An arginine on a helix of the aphid protein ACYPI001714 marks the site this nanobody addresses, between a loop bearing an aspartate and a second helix of mixed charged and nonpolar residues. Every structure here, and every gain, loss or tie, is computed rather than measured.

Target sequence: MPSAIETKNVTRREILDMMNEKEKLEQQLKSLGEVLQSHRVGMDEPLVDDQDFPRNDIDVYQIRLIRNRIICTRNDLKAIMDRIEKSLNAYFTQSNHNEPEQHIHNGHCSLKPDN

Starting nanobody: EVQLVESGGGLVQPGGSLRLSCAASGFSLINAWSIGWVRRAPGKGEELVAYIFVPGGTTDYADSVKGRFTISADISKNTAYLQMNSLRVEDTAVYYCAKSDIIGEPDFDHWGQGTLVTVSS

Numbering is sequential along each chain, not by an antibody scheme. The nanobody's CDR1 meets that arginine, Arg74, and the target's Asp44, while CDR2 and CDR3 lie along the second helix. Each step mutates the incumbent, the best nanobody so far.

## Step 1: Pro55

Methionine goes in place of CDR2's Pro55, which rests against target Leu29. Of the two designs, the incumbent is the better predicted binder. The variant has no reliable placement on the target, perhaps because proline's rigid ring helps shape the loop.

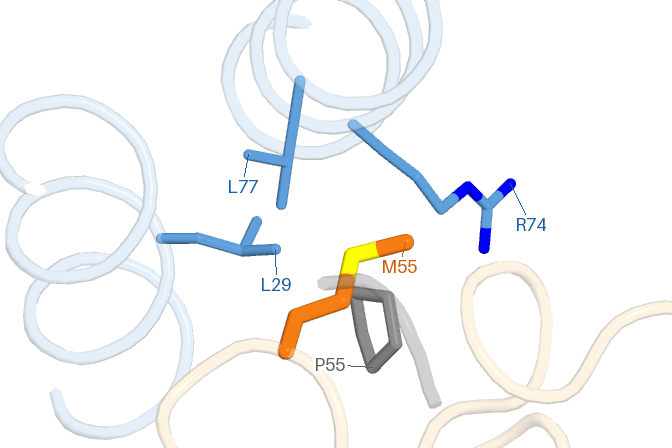
Methionine (orange) in place of Pro55 (gray), with target Leu29, Arg74 and Leu77 (blue). These views use one predicted model apiece and draw its polar contacts as dashes; the text follows the consensus of the predictions, so the two can differ.

## Step 2: Phe27 and Pro55

Asparagine goes in place of CDR1's Phe27, which grazes target Asp44, and phenylalanine in place of Pro55, beside target Leu29. Predicted recognition is poorer than the incumbent's. No dependable complex emerges, and the two effects cannot be separated.

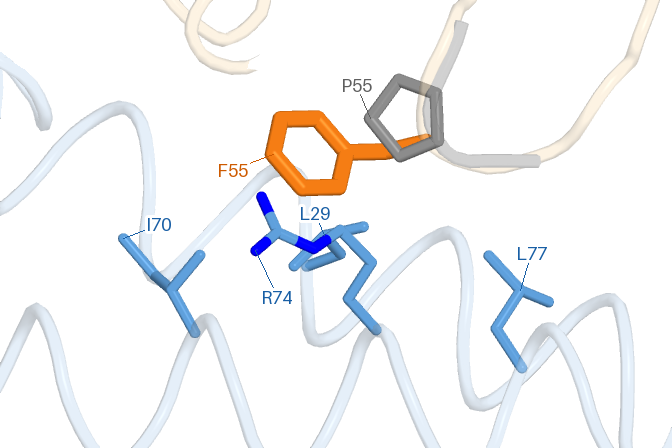
Phenylalanine in place of Pro55, overlaid on the earlier pose near target Leu29, Ile70, Arg74 and Leu77.

## Step 3: Asn31

Arginine goes in place of CDR1's Asn31, which nestles against target Met43 and Asp44 and hydrogen-bonds to Asp44 and Arg74. The call: predicted binding is down. The pose is uncertain, but a long cation may fit badly so near the target's own arginine.

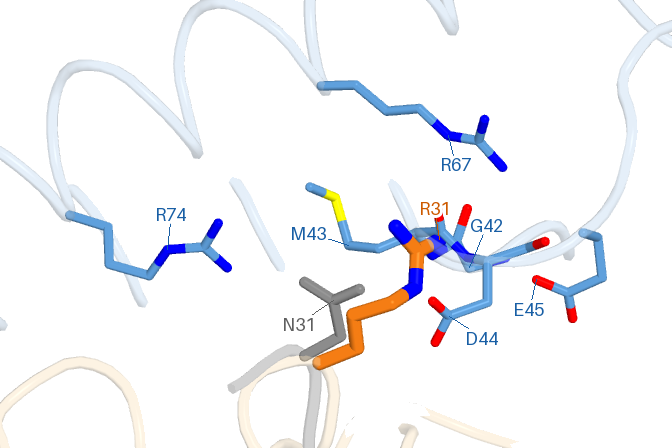
Arginine in place of Asn31, overlaid on the earlier pose near target Met43, Asp44 and Arg74.

## Step 4: Ile103

Valine goes in place of CDR3's Ile103, which lies across target Lys30, Gly33 and Glu34. Computed verdict: an improved binder, and the new incumbent. Valine still meets Lys30 and Gly33 but lets go of Glu34. The shorter branch may sit more easily against the helix.

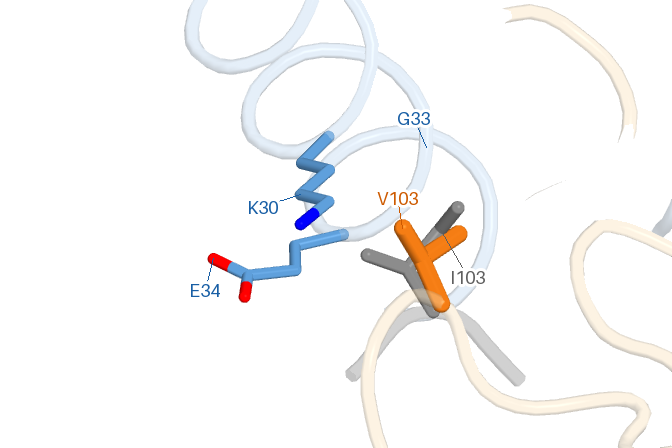
Valine in place of Ile103, with target Lys30, Gly33 and Glu34.

## Step 5: Gly56

Glutamine goes in place of CDR2's Gly56, whose backbone hydrogen-bonds to target Lys22. Between the two, the incumbent is by far the better predicted binder. The variant finds no convincing position, possibly for lack of room for a long side chain.

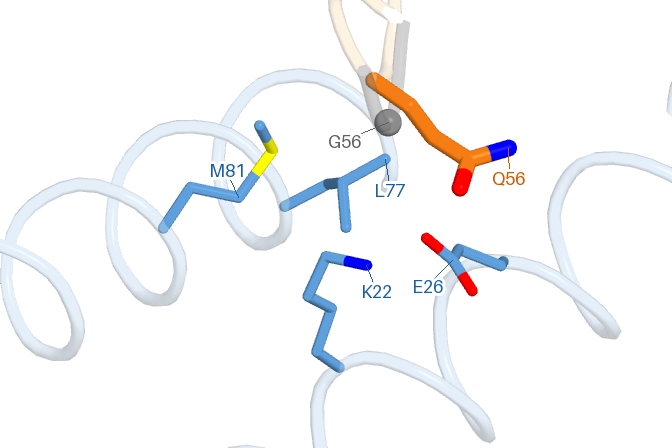
Glutamine in place of Gly56, with target Lys22, Glu26, Leu77 and Met81.

## Step 6: Asn31 and Phe53

Lysine goes in place of Asn31, the link between target Asp44 and Arg74, and glutamine in place of CDR2's Phe53, which covers target Leu29 and Lys30. Modelled recognition is far poorer. The complex is unresolved, and either lost hydrogen bonds or lost aromatic surface could be responsible.

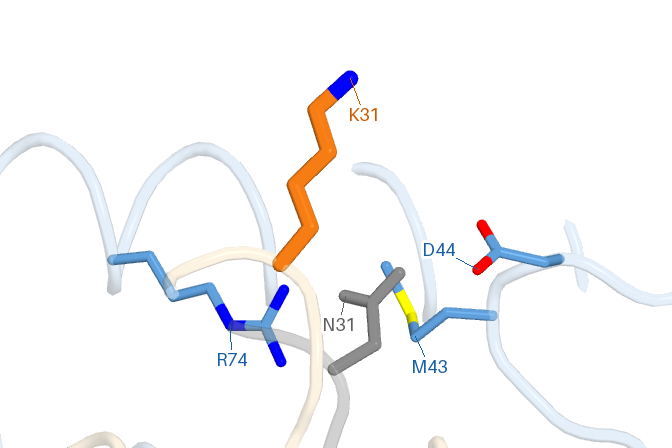
Lysine in place of Asn31, with target Met43, Asp44 and Arg74.

## Step 7: Phe53

Valine goes in place of Phe53, the ring over target Leu29 and Lys30. The call: expected binding is sharply down, with no trustworthy pose. Valine is also nonpolar, so the position probably needs a ring's reach and breadth.

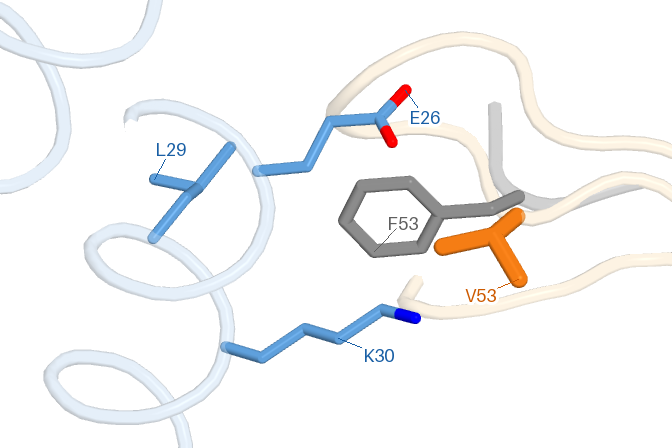
Valine in place of Phe53, overlaid on the earlier pose near target Glu26, Leu29 and Lys30.

## Step 8: Ile102 and Val103

Glycine goes in place of CDR3's Ile102, which leans on target Gln37, and isoleucine in place of Val103, against target Lys30 and Gly33. Predicted verdict: a badly impaired binder, without a settled placement. The loss exceeds step 4's gain, suggesting that glycine adds harm, perhaps by loosening the loop.

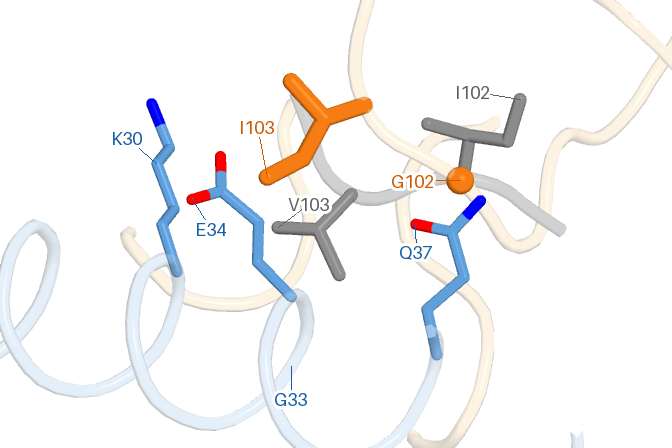
Glycine in place of Ile102 and isoleucine in place of Val103, overlaid on the earlier pose near target Lys30, Gly33, Glu34 and Gln37.

## Step 9: Ser28 and Phe53

Histidine goes in place of CDR1's Ser28, which brushes target Asp44, and tryptophan in place of Phe53, over target Leu29 and Lys30. Of the two designs, the variant is the better predicted binder, and both mutations carry forward.

His28 hydrogen-bonds to target Asp44 through backbone and side chain, while Trp53 lies against target Glu26 and Lys30. Either gain might outweigh the hydrogen bonds lost from binder Gly56 to target Lys22 and from binder Thr58 to target Glu26.

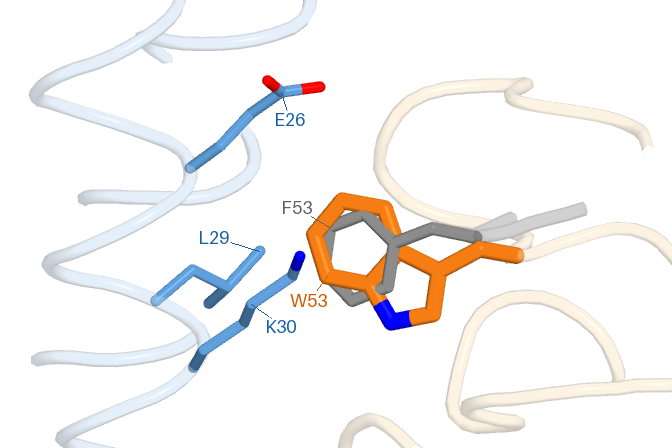
Tryptophan in place of Phe53, with target Glu26, Leu29 and Lys30.

## Step 10: Trp33 and Ile102

Phenylalanine goes in place of both CDR1's Trp33, which spans target Leu29, Gly33 and Ile70, and Ile102, now only skimming target Gln37. Predicted recognition is poorer than the incumbent's. The nanobody shifts, bringing Phe102 against target Gln37 and Trp53 against target Leu29. Phe33 misses target Ile70, a plausible source of the loss.

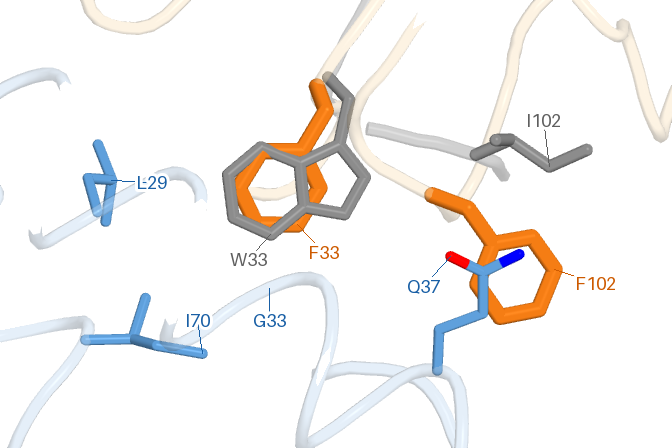
Phenylalanine in place of Trp33 and Ile102, with target Leu29, Gly33, Gln37 and Ile70.

## Step 11: Ile30 and Val103

Valine goes in place of CDR1's Ile30, which holds target Arg74 by contact and a backbone hydrogen bond, and threonine in place of Val103, against target Lys30 and Gly33. The call: computed binding is down. Val30 loses the hydrogen bond and the more polar Thr103 loses target Gly33, so either could be the cause.

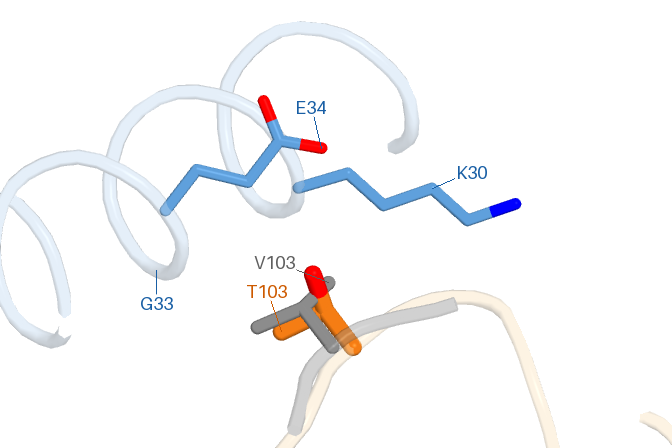
Threonine in place of Val103, with target Lys30, Gly33 and Glu34.

## Step 12: Trp33

Phenylalanine alone goes in place of Trp33, over target Leu29, Gly33 and Ile70. Modelled verdict: a severely impaired binder, with no credible pose. The smaller ring probably cannot bridge both helices, and the milder loss in step 10 suggests that Phe102 partly compensates there.

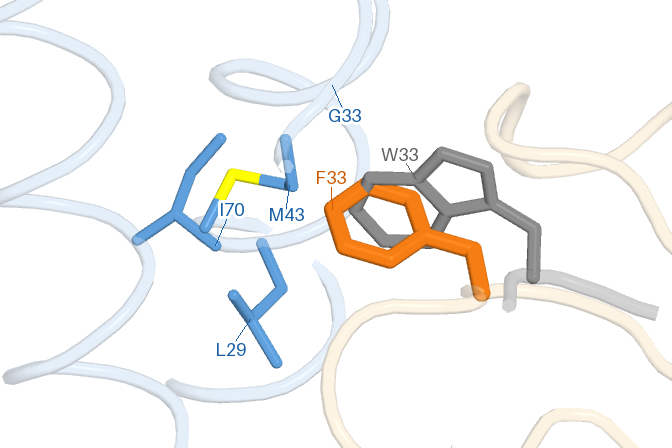
Phenylalanine in place of Trp33, with target Leu29, Gly33, Met43 and Ile70.

## Step 13: Phe27 and Asn31

Asparagine goes in place of Phe27, now resting on target Asp44, and leucine in place of Asn31, bonded to target Asp44 and Arg74. Of the pair, the incumbent is much the better predicted binder. The variant's placement is unclear. Leucine's side chain cannot hydrogen-bond, though losing Phe27 may also matter.

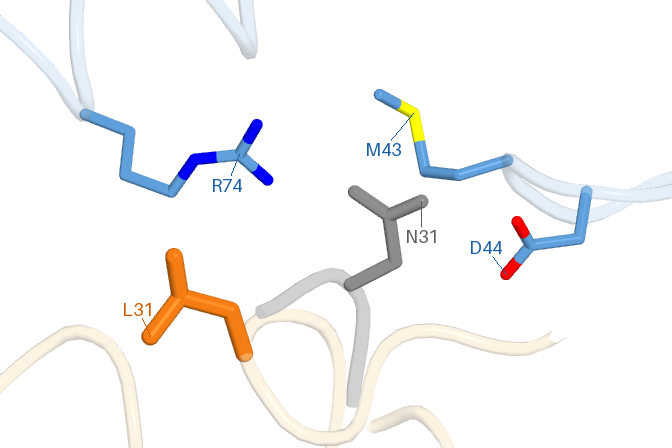
Leucine in place of Asn31, overlaid on the earlier pose near target Met43, Asp44 and Arg74.

## Step 14: Trp33

Tyrosine goes in place of Trp33, against target Leu29, Gly33 and Ile70. Expected recognition is far poorer, and no reliable complex emerges. A hydroxyl apparently cannot stand in for tryptophan's second ring on this nonpolar patch.

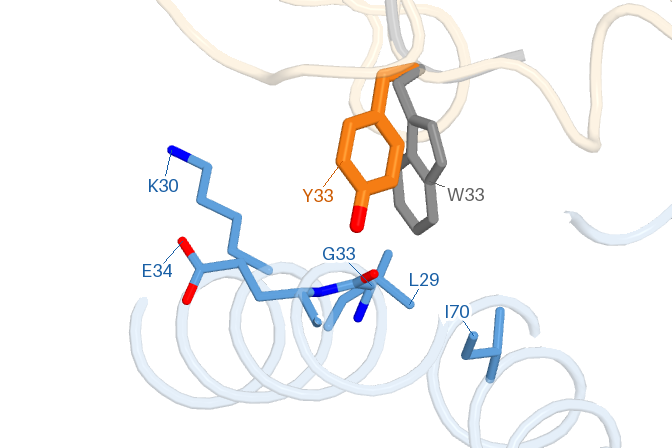
Tyrosine in place of Trp33, overlaid on the earlier pose near target Leu29, Gly33 and Ile70.

## Step 15: Gly56

Serine goes in place of Gly56, now in glancing contact with target Lys22, Glu26, Leu77 and Met81. The call: predicted binding is flat, so glycine stays. In a shifted pose, serine hydrogen-bonds to target Glu26 and meets Met81. A small side chain seems tolerated, without net benefit.

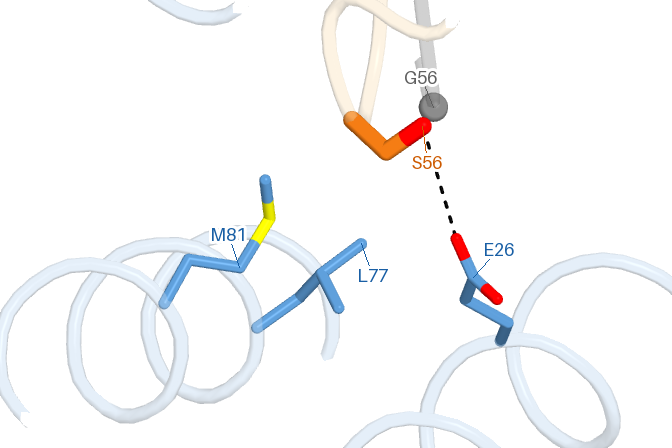
Serine in place of Gly56, with target Glu26, Leu77 and Met81.

## Step 16: Val103

Tyrosine goes in place of Val103, which abuts target Lys30 and Gly33. Computed verdict: a greatly impaired binder. Its position is uncertain, but a bulky ring likely crowds a spot where valine already beats isoleucine.

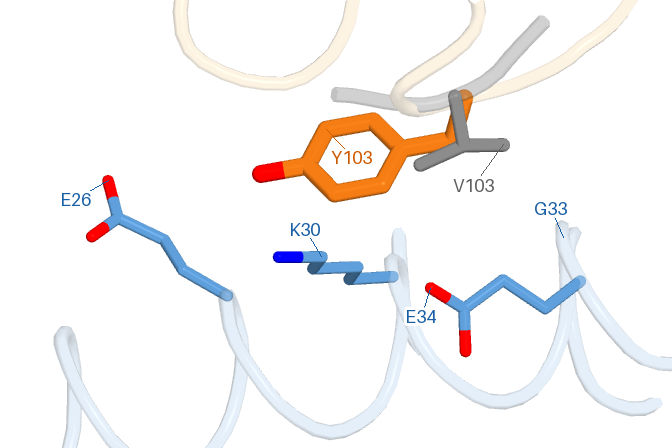
Tyrosine in place of Val103, with target Glu26, Lys30, Gly33 and Glu34.

## Step 17: Ser34

Tyrosine goes in place of CDR1's Ser34, which has no consistent contact with the target. Of the two, the variant is by far the better predicted binder and becomes the incumbent.

Tyr34 only grazes target Lys30, too little to explain the gain. Nearby, Trp53 trades its packing against target Glu26 for a hydrogen bond, and Val103 reaches target Glu34. The tyrosine may work indirectly, by bracing the neighbouring loops.

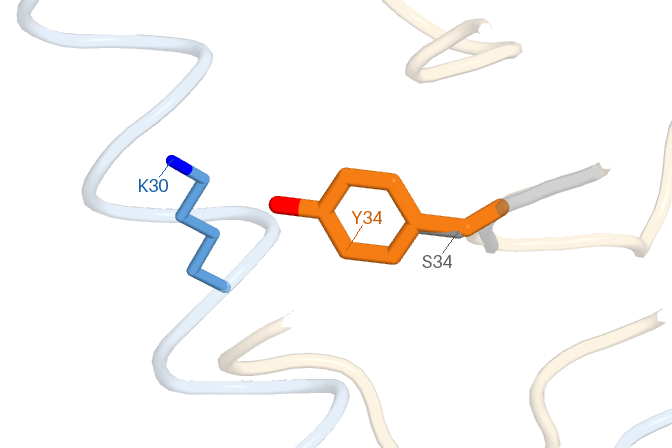
Tyrosine in place of Ser34, with target Lys30.

## Step 18: Asp101

Isoleucine goes in place of CDR3's Asp101, which lightly touches target Gln37. Predicted recognition is poorer than the incumbent's. That light touch persists, but Val103 loses target Glu34, hinting that the aspartate helps set the loop's shape.

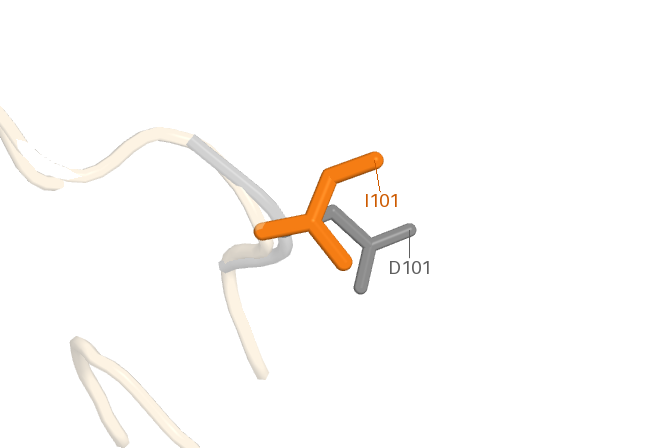
Isoleucine in place of Asp101, with no target residue near enough to draw.

## What the target wants

The best design is that of step 17, predicted to bind far better than the start, with a confidently modelled interface. It carries the mutations to His28, Tyr34, Trp53 and Val103.

Final nanobody: EVQLVESGGGLVQPGGSLRLSCAASGFHLINAWYIGWVRRAPGKGEELVAYIWVPGGTTDYADSVKGRFTISADISKNTAYLQMNSLRVEDTAVYYCAKSDIVGEPDFDHWGQGTLVTVSS

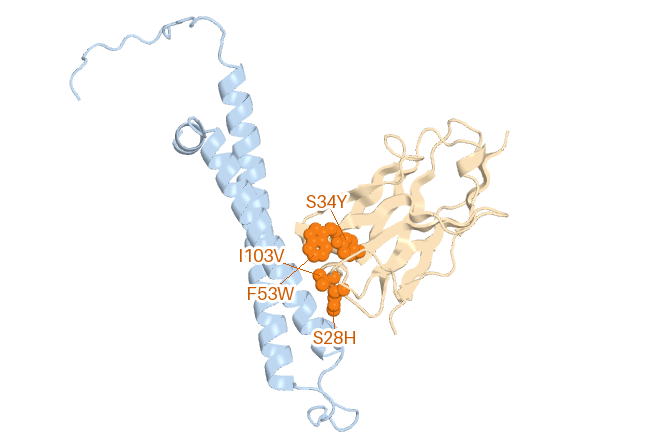
The final complex, with the target pale blue, the nanobody pale orange and the side chains changed from the start as orange spheres.

The predictions favor a polar grip beside an aromatic core. Binder Asn31 links target Asp44 and Arg74, supported by Phe27, His28 and the backbone of Ile30. Binder Trp33 covers target Leu29, Gly33 and Ile70, while a large aromatic at position 53 and a compact, nonpolar valine at 103 both meet target Lys30. Around these, the predictions prefer tyrosine at binder position 34, proline at 55, glycine or serine at 56 and aspartate at 101.

They argue against long cations at 31, smaller rings at 33, a small side chain at 53, and bulk at 56 or 103.